Student: How does a nanobody grip a largely helical surface where greasy side chains lie among polar and charged ones that are costly to strip of water? The target is CcmA, the cytochrome c biogenesis ATP-binding export protein of Reclinomonas americana.

Target sequence: MNLTKIQNLTIHNITGIRSNKIIFQNINFSLEKGSLFIIQGSNGSGKTTLLKIISGLLPKSQGDIIINNNFISENYLKDSLFYMDSTPSFKEDITLLDYLIYWNTLYNGLQNISYEYIRTSLFQLGLSHLQNKKISTLSLGQKKRLLISKLLLTNKQLWILDEPLIGLDKYWIKIFSTILLKHCKRGGIIIMSTHTDLNIKKNTFLILNTTNKFIQTLNNLI

Starting nanobody: QVKLEESGGGSVQTGGSLRLTCAASGRSSPLFRQGWFRQAPGKEREFVSGIEGNKGDDGYADSVKGRFTISRDNAKNTVDLQMNSLKPEDTAIYYCAAPVIDDDDSSVEFTLYWGQGTQVTVSS

Co-folded model of the target and the binder:
Amino acid sequence: MNLTKIQNLTIHNITGIRSNKIIFQNINFSLEKGSLFIIQGSNGSGKTTLLKIISGLLPKSQGDIIINNNFISENYLKDSLFYMDSTPSFKEDITLLDYLIYWNTLYNGLQNISYEYIRTSLFQLGLSHLQNKKISTLSLGQKKRLLISKLLLTNKQLWILDEPLIGLDKYWIKIFSTILLKHCKRGGIIIMSTHTDLNIKKNTFLILNTTNKFIQTLNNLI
Amino acid sequence: QVKLEESGGGSVQTGGSLRLTCAASGRSSPLFRQGWFRQAPGKEREFVSGIEGNKGDDGYADSVKGRFTISRDNAKNTVDLQMNSLKPEDTAIYYCAAPVIDDDDSSVEFTLYWGQGTQVTVSS
Repeated sequence: MNLTKIQNLTIHNITGIRSNKIIFQNINFSLEKGSLFIIQGSNGSGKTTLLKIISGLLPKSQGDIIINNNFISENYLKDSLFYMDSTPSFKEDITLLDYLIYWNTLYNGLQNISYEYIRTSLFQLGLSHLQNKKISTLSLGQKKRLLISKLLLTNKQLWILDEPLIGLDKYWIKIFSTILLKHCKRGGIIIMSTHTDLNIKKNTFLILNTTNKFIQTLNNLI
Repeated sequence: QVKLEESGGGSVQTGGSLRLTCAASGRSSPLFRQGWFRQAPGKEREFVSGIEGNKGDDGYADSVKGRFTISRDNAKNTVDLQMNSLKPEDTAIYYCAAPVIDDDDSSVEFTLYWGQGTQVTVSS
């Protein structure tokens, strides 16, 4: 798996505005390939807005997103990232299996369909017995695990994940933590919001707190 | 280094029963999640049943519900699949599978391990 095109990602002086109000100002941080960056803060503190701005889903008011010291255009991000929304939005009248077949076909093409691979992904995430059930019947945690299956199928270097741990019990948090670390070990980059402590080795992540419009940055890269 | 070894396959007539066993080695602690897949001739491998560390969270494919029962013996580090009321459609190679977290100091790996398979044949 070659996930290494992005070597360095810098968020420089980014300001977020919603409903004509400044949500945050002067956000600065840098990530090397293989980094896990965690954004913490209360609901309404601007975590989702920041993740969407970095993802290109919302415009930034000020600042720059700099890739490899400007040797790669910011437009590269449009095709190199996976964004996971905090509240999953599905076409809920289709089955889990059909959902994953659709997304695998969309991102990887018809010639790259492996039904066995899709079924084993469902097994690894504890969803095999539900593969023929409609998504509407899933709990929040099951929906989150379905999104993890999709995430693995898309094979993107940059993962931007909004509250991906909500709804998961301790076992599934450990599984997802393993998936996050494996992605970083392979040169992936992860930016995520979470309130949950990950039981991950020290020196594998950085933390940004967004409490009360005050943002505190830790620039300890691994 | 986890190794999975299936046993208990064989031939039986329609309506018969078989008990498959999957023995895991290469770990001192029990595996949290194990399962059974099967592959009929000319078809892709499909899920049959799975078991998690806590009983009661296990699942069955719709085609085997009520006929197959999965169970675990943590002391022996084995998982069994009791197959009752067998049909010719159950004829397949049955594989044991386990996703394993390898959690050493320098790496954390999530790997799916497979056994070599055991043949089950159900004659009409």

Tutor: Every structure and binding effect here is computed, and none is measured. Numbering runs sequentially along each chain, with no antibody scheme. Each mutant is compared with the template, the best design so far.

Student: Will the target be bound less tightly after F32I/G35S?

Tutor: Yes, far less tightly, by prediction. In CDR1, Phe32 rests on the target's Tyr171 and Gly35 grazes its Phe123. The mutant has no reliable pose, so neither edit can be singled out.

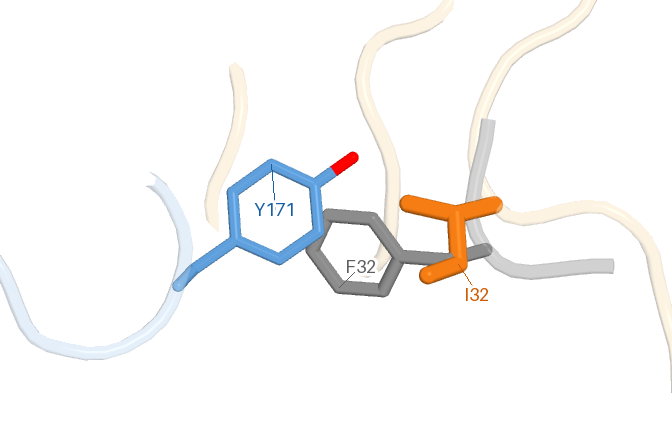
F32I beside target Tyr171, with the old side chain gray, the new one orange and target residues blue. Only one of the repeated predictions is pictured each time, with dashes for its possible hydrogen bonds; the discussion ignores those that don't recur across predictions.

Student: Which direction does affinity move with F32Y/R33E?

Tutor: Downward, in the prediction. Binder position 32 gains a hydroxyl, and Arg33, which lies against target Phe123 and Gly126, reverses charge. Without a dependable pose, the cause stays open.

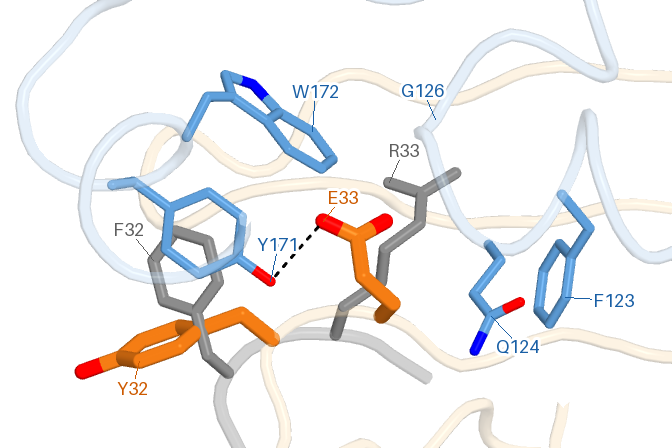
F32Y/R33E near target Phe123, Gly126 and Tyr171.

Student: How is the thermodynamic favourability of binding affected by L112Y?

Tutor: It is predicted to fall sharply. Leu112 in CDR3 nestles against target Thr120, Phe123 and Gln124. Tyrosine may be too bulky there, though its placement is uncertain.

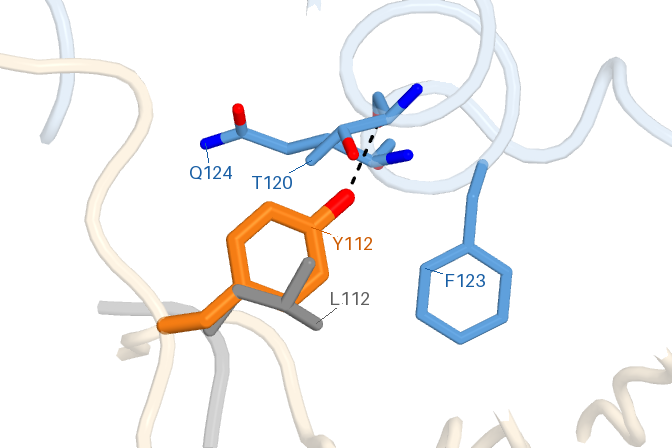
L112Y beside target Thr120, Phe123 and Gln124.

Student: Does A97Y loosen binding?

Tutor: Yes, greatly, as modelled. Ala97 in CDR3 meets target Phe123 with just a methyl group. A ring could crowd that spot, but no trustworthy pose confirms it.

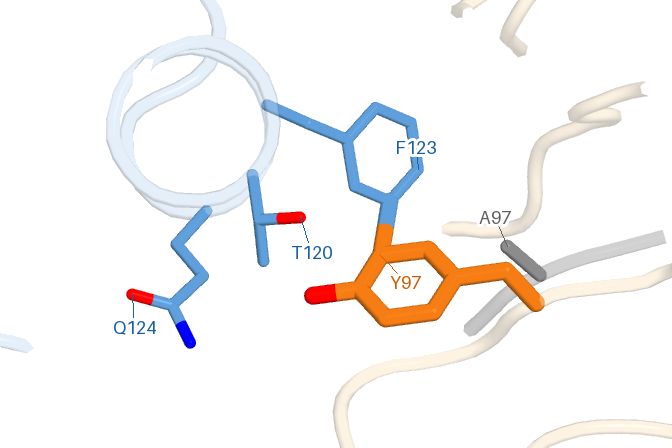
A97Y near target Thr120, Phe123 and Gln124.

Student: Where does affinity go with L31I/F110P?

Tutor: Predicted affinity drops steeply. Binder Leu31 has no steady contact, whereas Phe110 in CDR3 lies against target Gln124, Ile175, Thr178 and Ile179. Proline might sacrifice that packing or bend the loop, but the edits come together and the pose is unresolved.

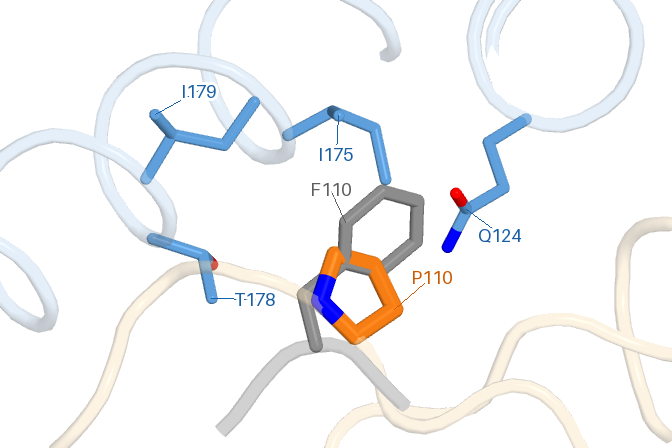
F110P laid onto the template's pose, near target Gln124, Ile175, Thr178 and Ile179.

Student: What does F32Y/F110E do to the favourability of binding?

Tutor: It goes far down in the prediction, leaving no convincing pose. A carboxylate beside the target's isoleucines is plausibly costly, although the binder's Tyr32 may contribute.

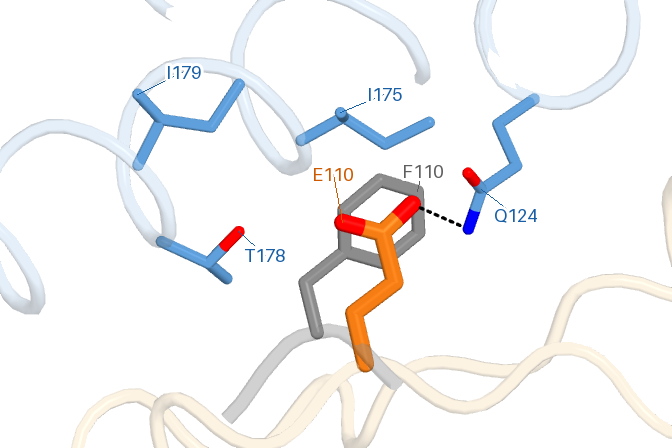
F110E among target Gln124, Ile175, Thr178 and Ile179.

Student: Will the target be held less tightly after F110L?

Tutor: No, more tightly, by prediction, and this becomes the template. Leu110 keeps only target Ile175 of the ring's partners. Meanwhile, binder Arg33 gains target Trp172, and binder Lys65 no longer sits near the like-charged target Lys133. Perhaps a smaller, still hydrophobic side chain lets the whole interface settle.

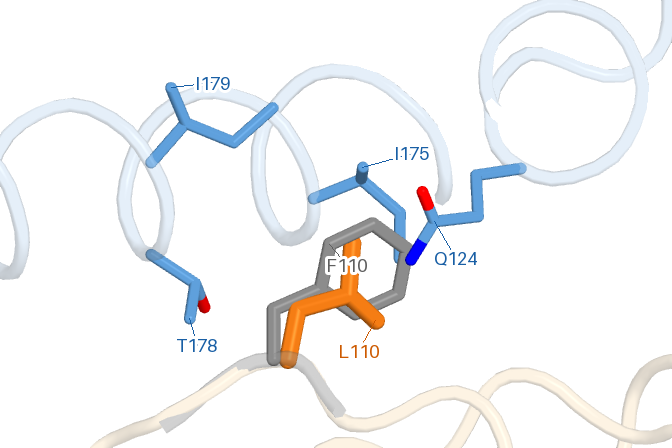
F110L among target Gln124, Ile175, Thr178 and Ile179.

Student: Which way does affinity move with V108W/E109P?

Tutor: Upward, as computed, so both edits join the template. The pose shifts. Where Val108 touched target Thr178, Trp108 spreads across Leu152, Trp159, Lys182, His183 and Arg186. Binder position 109 trades a salt bridge with target Lys185 for a backbone hydrogen bond to Gln124. The broad indole, a stiffer CDR3 or both could be responsible.

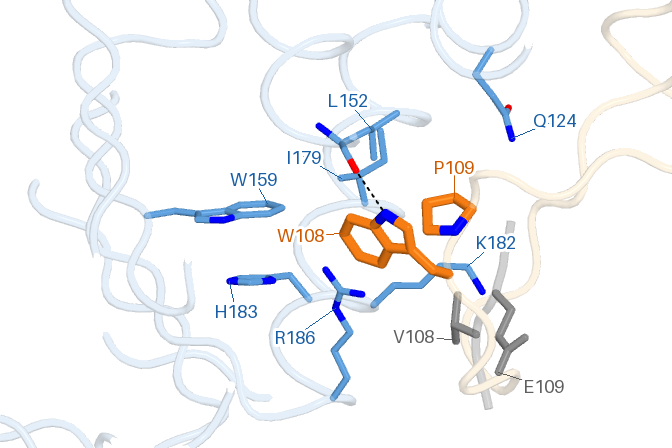
V108W/E109P, with the old binder laid onto the new pose, near target Gln124, Leu152, Trp159 and Arg186.

Student: How does favourability respond to P99D/D102A?

Tutor: It is predicted to rise, and both edits are kept. Pro99 leaned on target Phe123, while Asp99 hydrogen-bonds to Gln124, as the backbone of binder Leu110 now does. Ala102 brushes target Ile175 and Thr178, where Asp102 had no lasting contact. Satisfying the glutamine's amide may help, though neither edit is isolated.

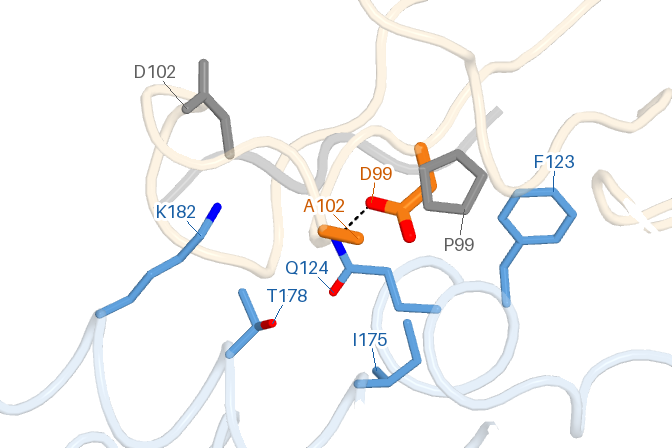
P99D/D102A near target Phe123, Gln124, Ile175 and Thr178.

Student: Is binding weaker after E52R/W108L?

Tutor: No, it is modelled as about equally tight, so the template stays. Position 52 in CDR2 touches target Tyr171 either way. Leu108 gives up the tryptophan's broad patch and merely skims target Arg186. The contacts don't explain why that costs so little.

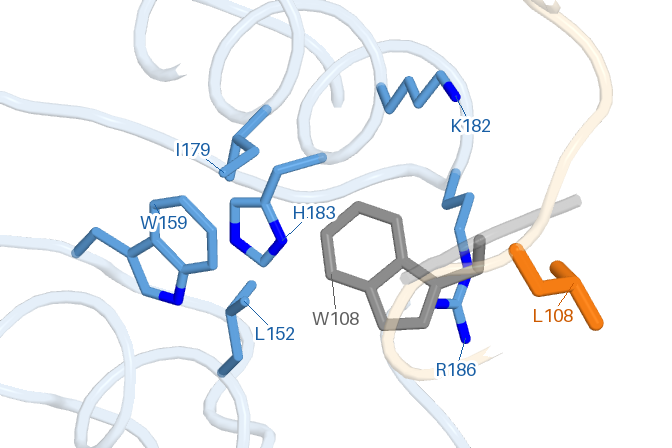
W108L near target Leu152, Trp159, Lys182, His183 and Arg186.

Student: In which direction does Q34W/L110H take affinity?

Tutor: Downward, by prediction. Binder position 34 only grazes target Phe123, before and after. In the template, Leu110 now sits among target Tyr117, Ser121, Leu152 and Leu153. Histidine hydrogen-bonds to the Leu152 backbone but loses Ser121, Leu153 and the Gln124 bond, suggesting that a polar ring fits less well.

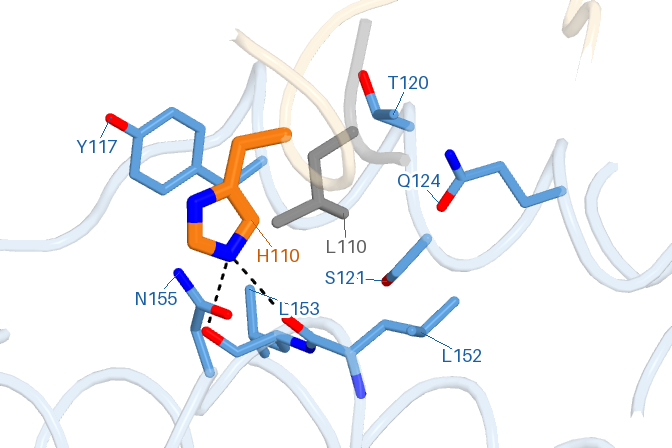
L110H among target Tyr117, Ser121, Leu152 and Leu153.

Student: How is favourability affected by L112A?

Tutor: It goes down in the model. Leu112 covers target Thr120 and Phe123, whereas alanine scarcely reaches Thr120, and binder Phe47 also loses Phe123. Since tyrosine fared poorly on the starting template, a medium size seems to suit this position.

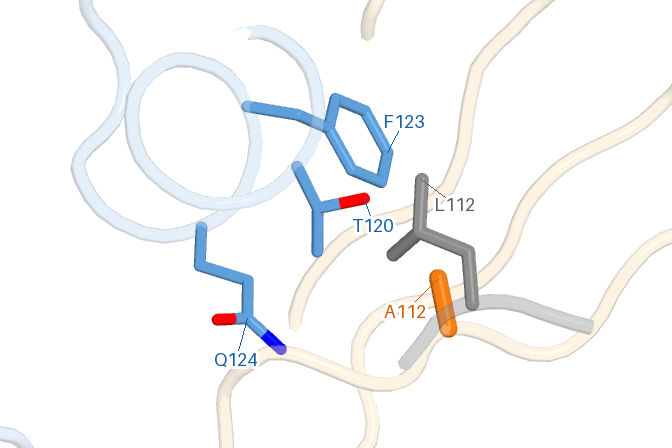
L112A beside target Thr120, Phe123 and Gln124.

Student: Will the grip be looser after D99S/D103V?

Tutor: Yes, it is expected to be. Ser99 loses the hydrogen bond to target Gln124, and binder Leu110 slips off target Tyr117 and Ser121. Val103 just reaches target Lys182, where Asp103 had no steady partner. New polar contacts elsewhere apparently don't compensate.

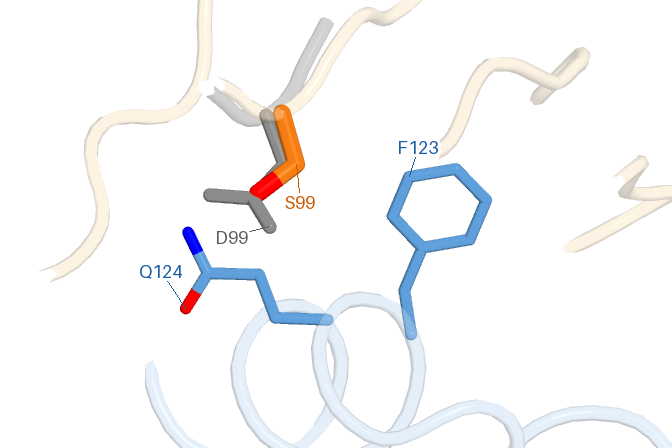
D99S beside target Phe123 and Gln124.

Student: Where does affinity move with R33V/E52Y?

Tutor: Nowhere much, by prediction, so the template stands. Val33 keeps target Phe123 and Gln124 but loses Trp172, while Tyr52 adds target Gly126 and Trp172 to the existing Tyr171 contact. Gains and losses may cancel.

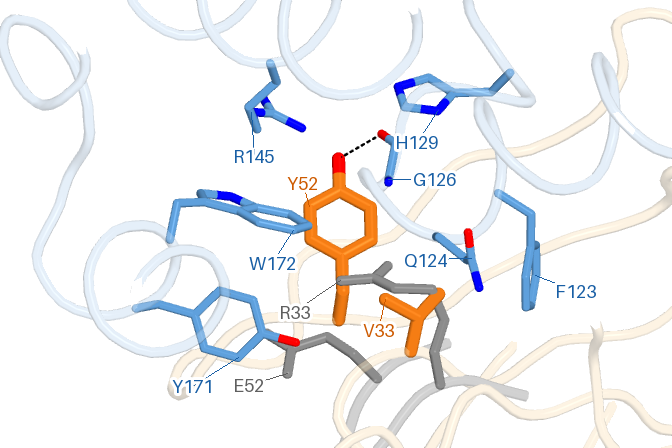
R33V/E52Y near target Phe123, Gln124, Gly126, Tyr171 and Trp172.

Student: What happens to favourability with L110S?

Tutor: Computed favourability falls. Serine only brushes target Thr120, giving up leucine's contacts with Tyr117, Ser121, Leu152 and Leu153 and its backbone bond to Gln124. This lone edit suggests that the patch needs hydrophobic bulk.

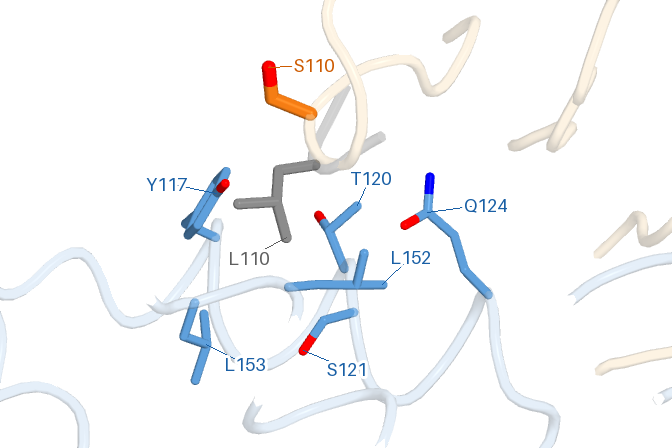
L110S near target Tyr117, Thr120, Leu152 and Leu153.

Student: Is the target bound less tightly after R33Y?

Tutor: Yes, according to the prediction. Arg33 stretches along target Phe123, Gln124 and Trp172, while tyrosine meets Phe123 and Gly126. Binder Leu110 also loses its bond to Gln124. A rigid ring may follow this surface less well.

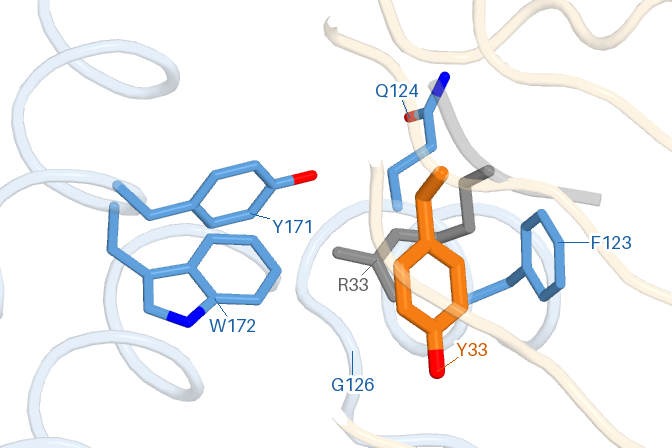
R33Y near target Phe123, Gln124, Gly126 and Trp172.

Student: Which way does affinity go with G59D/S106Q?

Tutor: Predicted affinity stays roughly put, and neither edit is kept. In CDR2, Asp59 hydrogen-bonds to target His129, which glycine hardly touched. In CDR3, position 106 loses a faint contact with target Lys182, and Trp108 leaves target Leu152. The new bond may only repay those losses and the cost of shedding water.

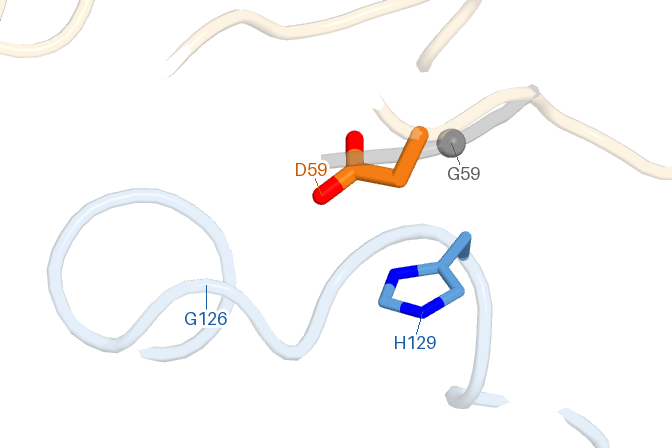
G59D near target Gly126 and His129.

Student: Which design comes out best overall?

Tutor: The one carrying P99D/D102A/V108W/E109P/F110L, which is predicted to bind far better than the start and has a confidently modelled interface.

Its sequence: QVKLEESGGGSVQTGGSLRLTCAASGRSSPLFRQGWFRQAPGKEREFVSGIEGNKGDDGYADSVKGRFTISRDNAKNTVDLQMNSLKPEDTAIYYCAADVIADDDSSWPLTLYWGQGTQVTVSS

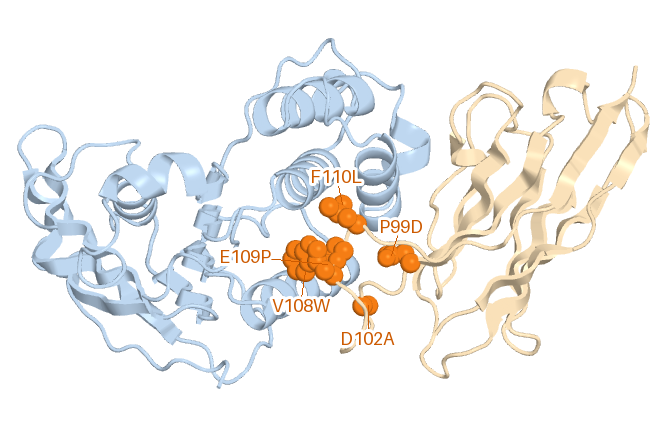
The final complex, with the target pale blue, the binder pale orange and side chains that differ from the start as orange spheres.

Student: So what does this target want from a binder?

Tutor: The predictions favour hydrophobic cover around the target's Phe123, supplied by binder Phe37, Phe47, Leu112 and the long side chain of Arg33. They favour hydrogen-bond partners for the target's Gln124, here binder Asp99 and the Leu110 backbone. At binder position 110, leucine outperforms both phenylalanine and serine. Trp108 with Pro109 extends CDR3 over the target's Leu152 patch, although leucine at 108 is tolerated alongside E52R.

They disfavour tyrosine at binder positions 33, 97 and 112, and small side chains at 110 and 112. Proline, glutamate and histidine at 110 also look unpromising, though each appears only with another edit. An added contact needs weighing against whatever the rest of the interface gives up.